# Side-chain substitutions in a minibinder against a *Neisseria shayeganii* GIY-YIG domain

The surface that the binder covers lies in the C-terminal half of the target, a GIY-YIG catalytic domain protein from *Neisseria shayeganii*. It takes in a short strand, the loop that follows it, and several helical stretches with their connecting residues. The binder is a helical miniprotein of 89 residues.

Target sequence: MAEAANQWCVYLIRCADDTFYCGISNRPALRWAAHCAGQAARYTRSRGVKEMRLLSVGLSRSAAGREEWRIKQLNRQQKQLLWAAVVETDRIWRQEA

Starting binder sequence: QAEEEARAAIARLRRILRKLRKSPAGHIGGNIDGRLNFAERNGMPPSELAEIIRGMARNPEFIEELKKARKENPEAIDELLEFLREAAQ

All structures and binding outcomes described here are computed, with no experimental measurement behind them. Each mutant carries one substitution in the binder and is compared with the template, meaning the best design up to that point.

## 1. Mutant G55E

G55E adds an acidic side chain to helix 3 of the binder. The starting design has no reliably modelled pose, so no contacts can be assigned to G55. The predicted change in affinity is a large improvement over the template.

The complex is now well defined, with E55 resting against target V87 and forming hydrogen bonds to T89 and the backbone of E88. Glutamate probably suits this site because its methylene groups can cover the valine while its carboxylate accepts hydrogen bonds. This mutant becomes the template.

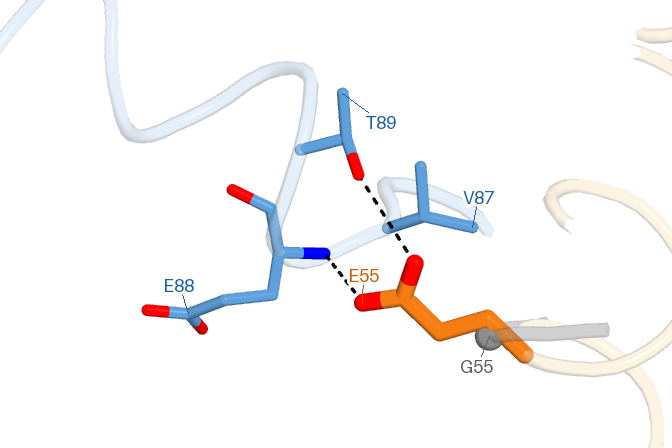
G55E beside target V87, E88 and T89, with the old side chain in gray, the new one in orange and target residues in blue. Here and below, any dashes link polar atoms that lie close in one sampled model; the discussion ignores those that don't recur across predictions.

## 2. Mutant R35D

R35, in binder helix 2, forms a salt bridge with target D90 and a hydrogen bond to the backbone of A85. Against the template, R35D is predicted to make a much poorer binder.

The mutant has no dependable pose. Aspartate would bring negative charge toward D90 and cannot donate a hydrogen bond to a backbone carbonyl, either of which could contribute. R35 is retained.

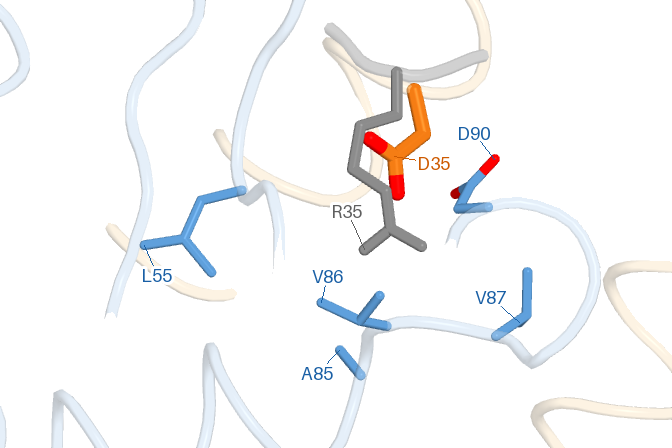
R35D laid onto the template's pose, with target L55, A85, V86, V87 and D90.

## 3. Mutant E55W

E55W puts a bulky aromatic ring in place of the binder glutamate that contacts target V87, E88 and T89. In simulations of the complex, this mutant binds far less favorably than the template.

Its position on the target is uncertain. Tryptophan offers ample nonpolar surface but cannot accept hydrogen bonds as a carboxylate does, and that loss is a plausible cause. E55 stays.

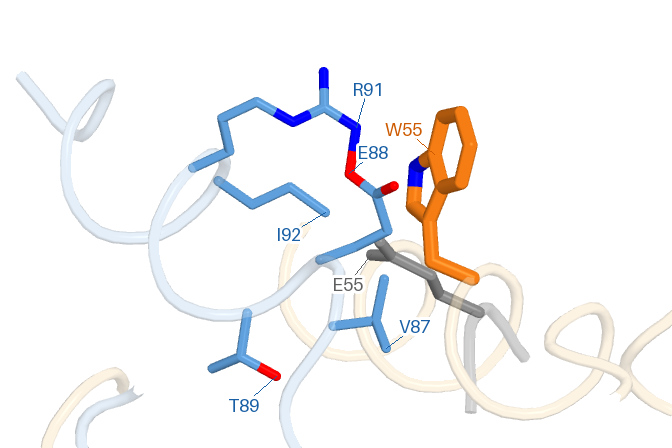
E55W with target V87, E88, T89, R91 and I92.

## 4. Mutant E55L

E55L exchanges the same glutamate, with its contact to target V87 and hydrogen bonds to E88 and T89, for an aliphatic residue of similar size. Predicted affinity shows a large decline from the template.

Again no clear pose emerges. Since leucine fares poorly too, bulk alone is unlikely to explain the tryptophan result. Glycine, tryptophan and leucine all lack a side-chain acceptor, which suggests that the carboxylate is the important feature. The template keeps E55.

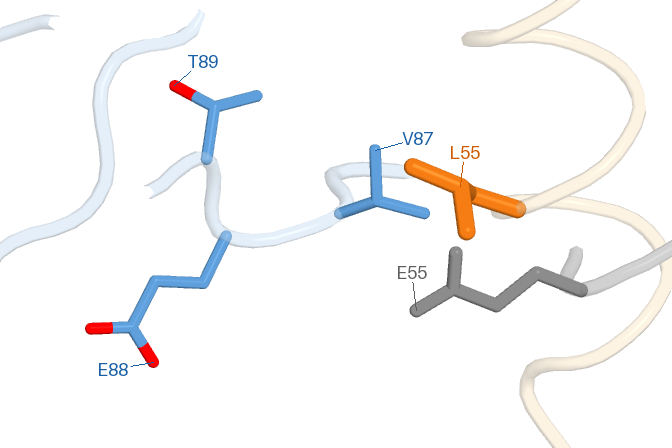
E55L with target V87, E88 and T89.

## 5. Mutant F38R

F38, in binder helix 2, lies against V57 and G58 in the loop after the target's strand. F38R is expected to leave the binder much poorer than the template.

The mutant cannot be placed with confidence. A flat ring probably fits well over a valine and the backbone exposed at a glycine, whereas a flexible, charged arginine would be costly to bury there. The substitution is dropped.

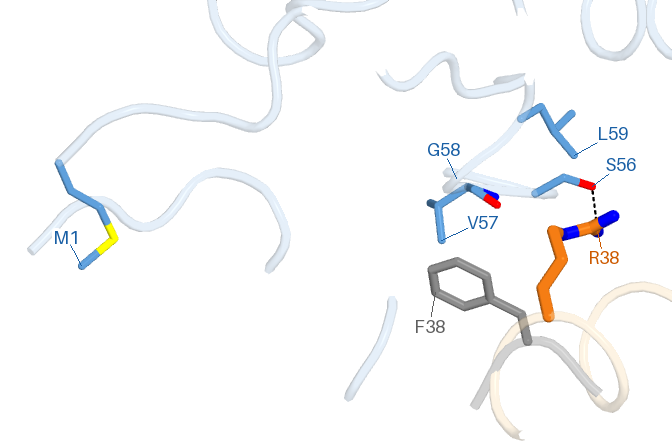
F38R with target M1, S56, V57, G58 and L59.

## 6. Mutant E72L

E72, in binder helix 4, only grazes target Q78. The modelled E72L mutant binds far less favorably than the template.

No reliable pose remains, a result that so marginal a contact does not explain. The glutamate may matter to the binder's own structure or charge distribution, and it is retained.

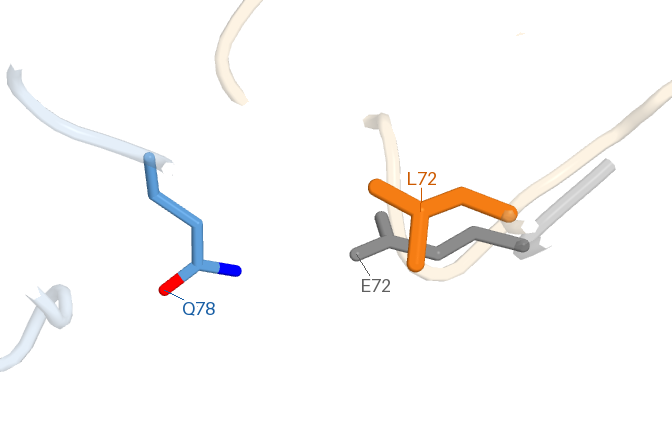
E72L with target Q78.

## 7. Mutant L66D

L66, also in binder helix 4, makes a hydrophobic contact with target L81. For L66D, the computed affinity falls far below that of the template.

The complex loses its defined arrangement. Aspartate would set a charge against a nonpolar side chain, and it also favors helices less than leucine does, so both the interface and the fold may suffer. L66 stays.

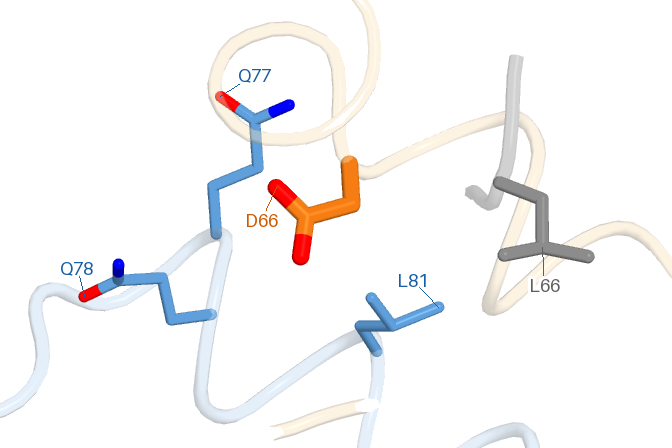
L66D laid onto the template's pose, with target Q77, Q78 and L81.

## 8. Mutant G34N

G34, in binder helix 2, has no persistent contact with the target. Against the template, G34N is predicted to give a better binder.

N34 sits against target S56 and forms a hydrogen bond to the backbone of V57. Nearby binder residues also adjust: H27 gains contact with target L82 and I28 with A85, while N31 gives up its contact with L82 and trades a backbone hydrogen bond to L55 for packing against that residue. The short amide appears well matched to the exposed backbone at the end of the strand, although the rearrangement may share in the gain. G55E/G34N becomes the template.

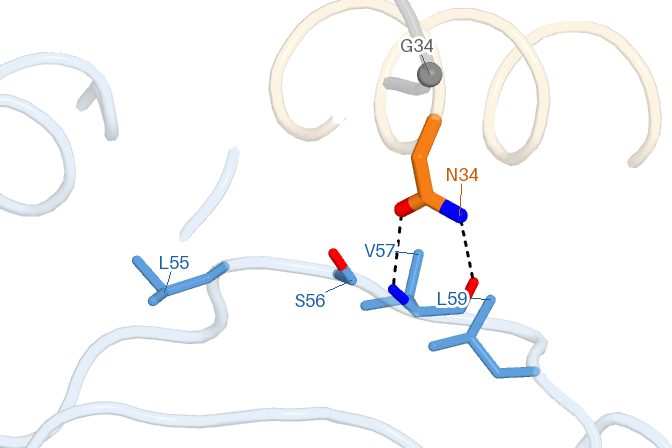
G34N with target L55, S56, V57 and L59.

## 9. Mutant R35Q

In this template, binder R35 forms hydrogen bonds to the backbone of target L55 and A85, lies against L55 and V86, and pairs with D90. In simulations, R35Q binds far less favorably than the template.

Q35 keeps a hydrogen bond to the L55 backbone and turns to V87, touching it and bonding to its backbone, but the salt bridge is gone. Binder E55 loses its V87 contact and its hydrogen bond to E88, and binder N59 loses its hydrogen bond to the target A84 backbone. A shorter, neutral donor thus seems unable to hold this region as arginine does. R35 is kept.

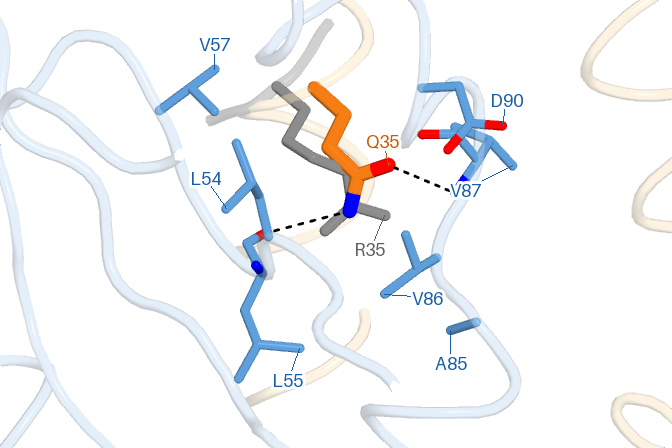
R35Q with target L54, L55, V57, A85, V86, V87 and D90.

## 10. Mutant F62I

F62, in binder helix 4, covers target L81, A84 and A85. The affinity prediction for F62I is a large decline from the template.

The mutant has no trustworthy pose, even though the position remains hydrophobic. The small alanines probably leave a shallow surface that a broad ring can cover and a smaller, β-branched isoleucine cannot. F62 is retained.

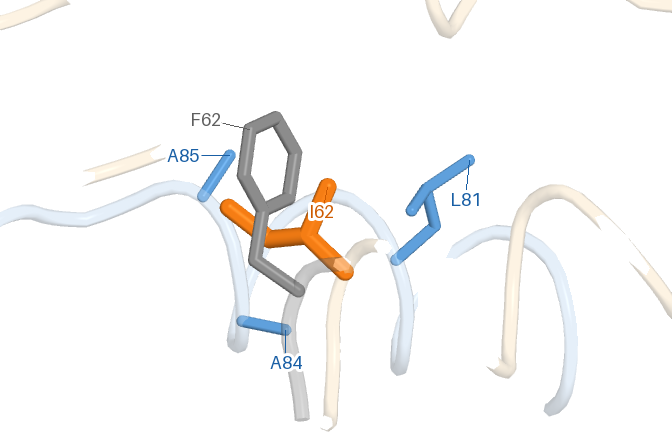
F62I with target L81, A84 and A85.

## 11. Mutant R35L

R35L places a nonpolar side chain where the binder's arginine contacts target L55, A85, V86 and D90. Relative to the template, it is predicted to make a much poorer binder.

No settled pose is found. Leucine might imitate the aliphatic part of arginine, but it supplies neither side-chain hydrogen bonds nor charge. Together with the aspartate and glutamine results, this points to a need for the guanidinium group. The template is unchanged.

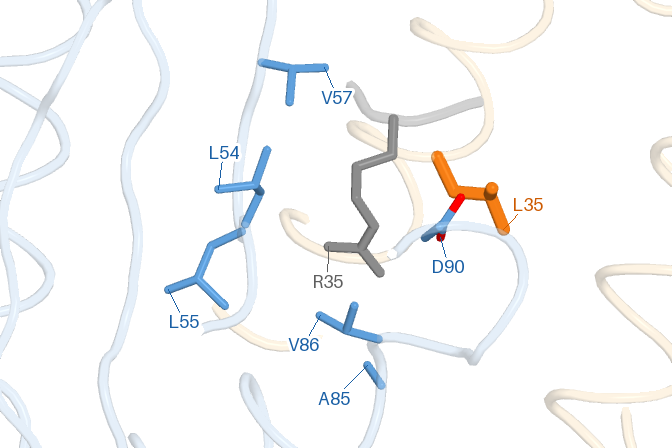
R35L laid onto the template's pose, with target L54, L55, V57, A85, V86 and D90.

## 12. Mutant N34L

Binder N34 rests against target S56 and forms a hydrogen bond to the V57 backbone. The modelled N34L mutant binds less favorably than the template.

L34 only brushes target S56 and E67. The neighboring binder residues revert to the pattern seen with glycine: H27 loses target L82, I28 loses A85, and N31 exchanges its packing against L55 for a backbone hydrogen bond there and contact with L82. The benefit of asparagine therefore seems to come from its polar amide rather than simply from filling space. N34 stays.

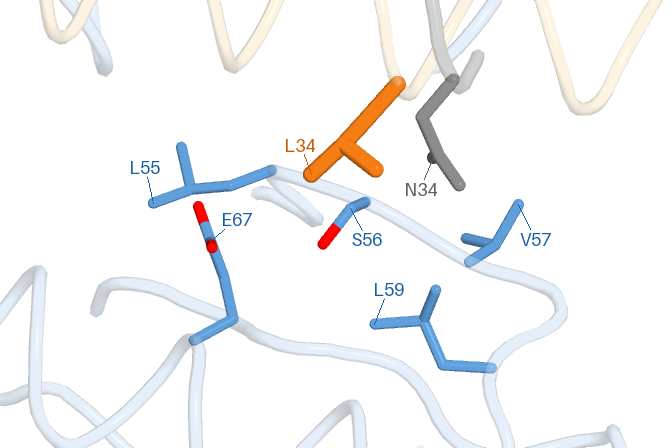
N34L with target L55, S56, V57, L59 and E67.

## 13. Mutant P24F

P24, in the loop before binder helix 2, makes only glancing contact with target L74 and Q78. With P24F, predicted affinity declines sharply from the template.

The pose becomes uncertain, which the proline's slight contacts do not account for. Proline may shape the entry into helix 2, or the phenyl ring may be too large for the site. The substitution is not carried forward.

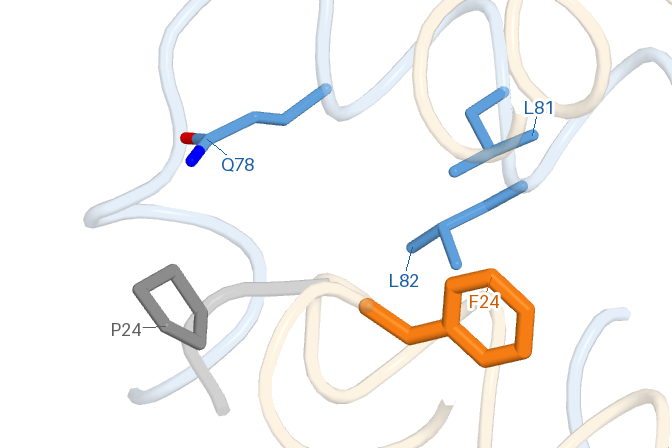
P24F laid onto the template's pose, with target Q78, L81 and L82.

## 14. Mutant H27Q

H27, near the start of binder helix 2, lies against target R70, L74 and L82. Against the template, H27Q is predicted to yield a better binder.

Q27 forms hydrogen bonds to target E67 and R70 and fits against E67, I71 and L82. Elsewhere, binder I28 loses contact with target A85, and binder E65 with A84. A flexible amide that can donate to glutamate and accept from arginine plausibly outweighs these losses. G55E/G34N/H27Q becomes the template.

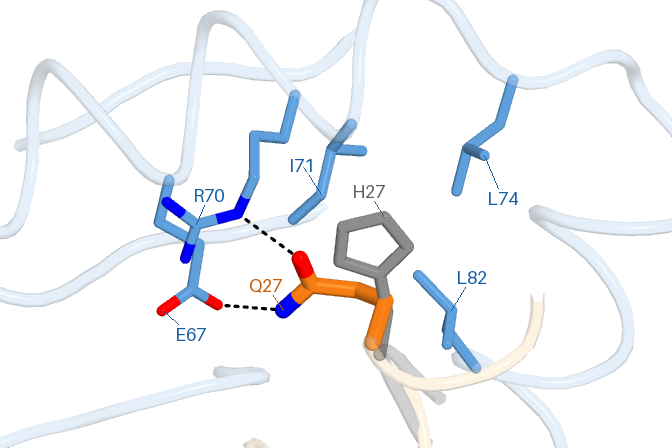
H27Q with target E67, R70, I71, L74 and L82.

## 15. Mutant R35Y

R35Y replaces the binder arginine, which still bonds to the backbone of target L55 and A85, lies against L55, V86 and D90, and forms the D90 salt bridge. In simulations, the mutant binds far less favorably than the template.

It adopts no well-defined pose. Tyrosine has length and a hydroxyl donor, but it is rigid and uncharged. Like the other replacements here, it probably cannot link the target's backbone to D90. R35 is retained.

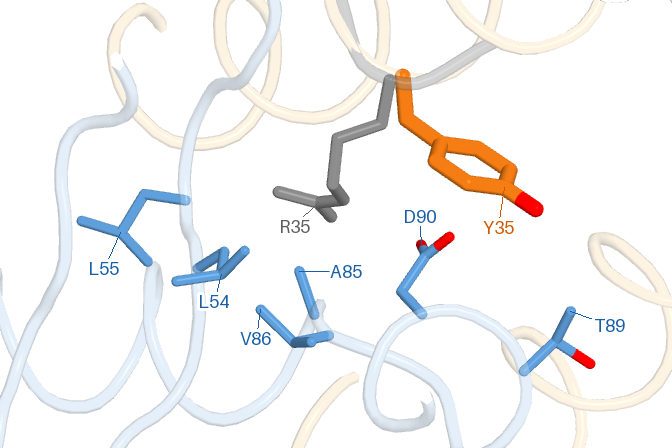
R35Y laid onto the template's pose, with target L54, L55, A85, V86, T89 and D90.

## 16. Mutant N31V

N31, in binder helix 2, touches target L55 and forms hydrogen bonds to S56 and E67. The computed affinity of N31V marks a decline from the template.

V31 preserves the L55 contact but none of the hydrogen bonds. Binder R35 also shifts, losing its hold on target L55 and the A85 backbone and bonding to the L54 backbone instead, while binder Q27 gains contact with target L74. The amide likely serves both to satisfy polar target residues and to keep R35 in place. N31 stays.

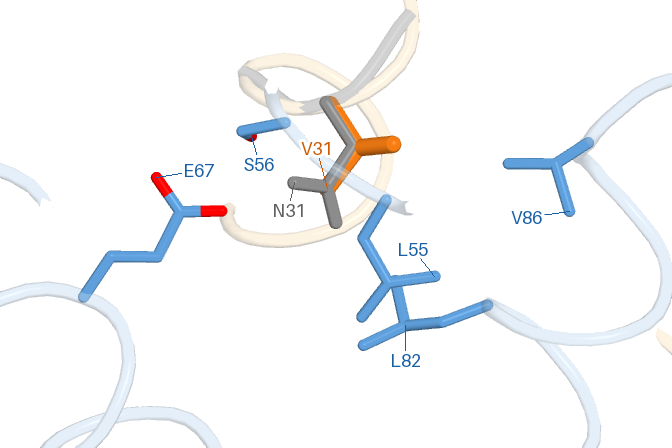
N31V with target L55, S56, E67, L82 and V86.

## 17. Mutant G30R

G30, in binder helix 2, makes no lasting contact with the target. G30R is predicted to leave binding about the same as in the template.

R30 forms a salt bridge with target E67 but also lies against R70, bringing like charges together. Binder Q27 loses its hydrogen bond to R70 and binder N31 its bond to E67, while Q27 gains contact with target L74 and I28 with A85. The gains and losses appear to cancel, and the template keeps G30.

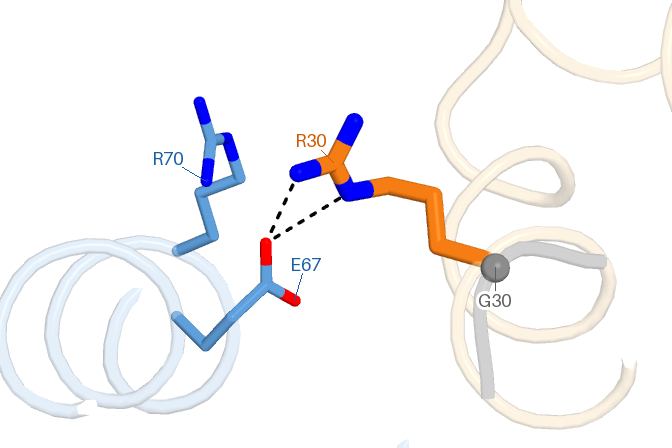
G30R with target E67 and R70.

## The final design and the preferences of the target

The best design overall is G55E/G34N/H27Q, which has a confidently modelled interface and is predicted to bind far better than the starting design.

Final binder sequence: QAEEEARAAIARLRRILRKLRKSPAGQIGGNIDNRLNFAERNGMPPSELAEIIREMARNPEFIEELKKARKENPEAIDELLEFLREAAQ

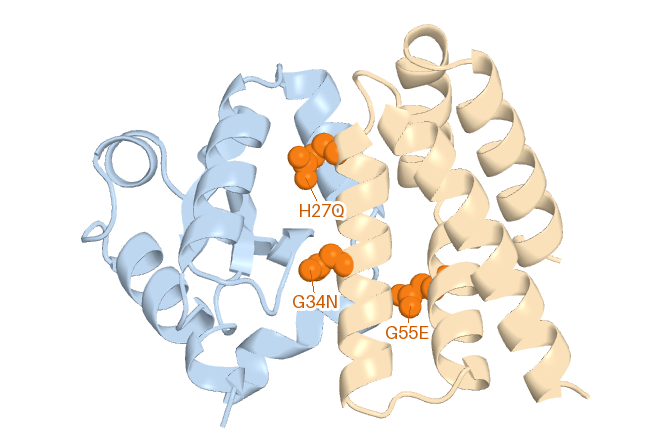
The whole final complex, with the target in pale blue, the binder in pale orange and the side chains that differ from the start as orange spheres.

The predictions favor specific polar anchors at the target's C-terminal segment. At binder position 35 they favor arginine, which pairs with target D90 and bonds to the backbone of L55 and A85. At binder position 55 they favor glutamate, which covers target V87 and bonds to the E88 backbone. Along helix 2, the neutral amides Q27, N31 and N34 suit the polar surface formed by target S56, the V57 backbone, E67 and R70.

The nonpolar contacts appear to depend on shape as well as hydrophobicity. The models favor phenylalanine at binder position 38, over target V57 and G58, and at position 62, over L81, A84 and A85, with leucine at position 66 against L81.

The predictions argue against replacing the hydrogen-bonding residues with hydrophobic ones, putting charge at binder positions 38 or 66, or trading the ring of F62 for isoleucine. An added salt bridge to target E67 brings no predicted gain when it crowds R70 and displaces existing hydrogen bonds. Binder P24 and E72 also seem best preserved, although their contacts do not show why.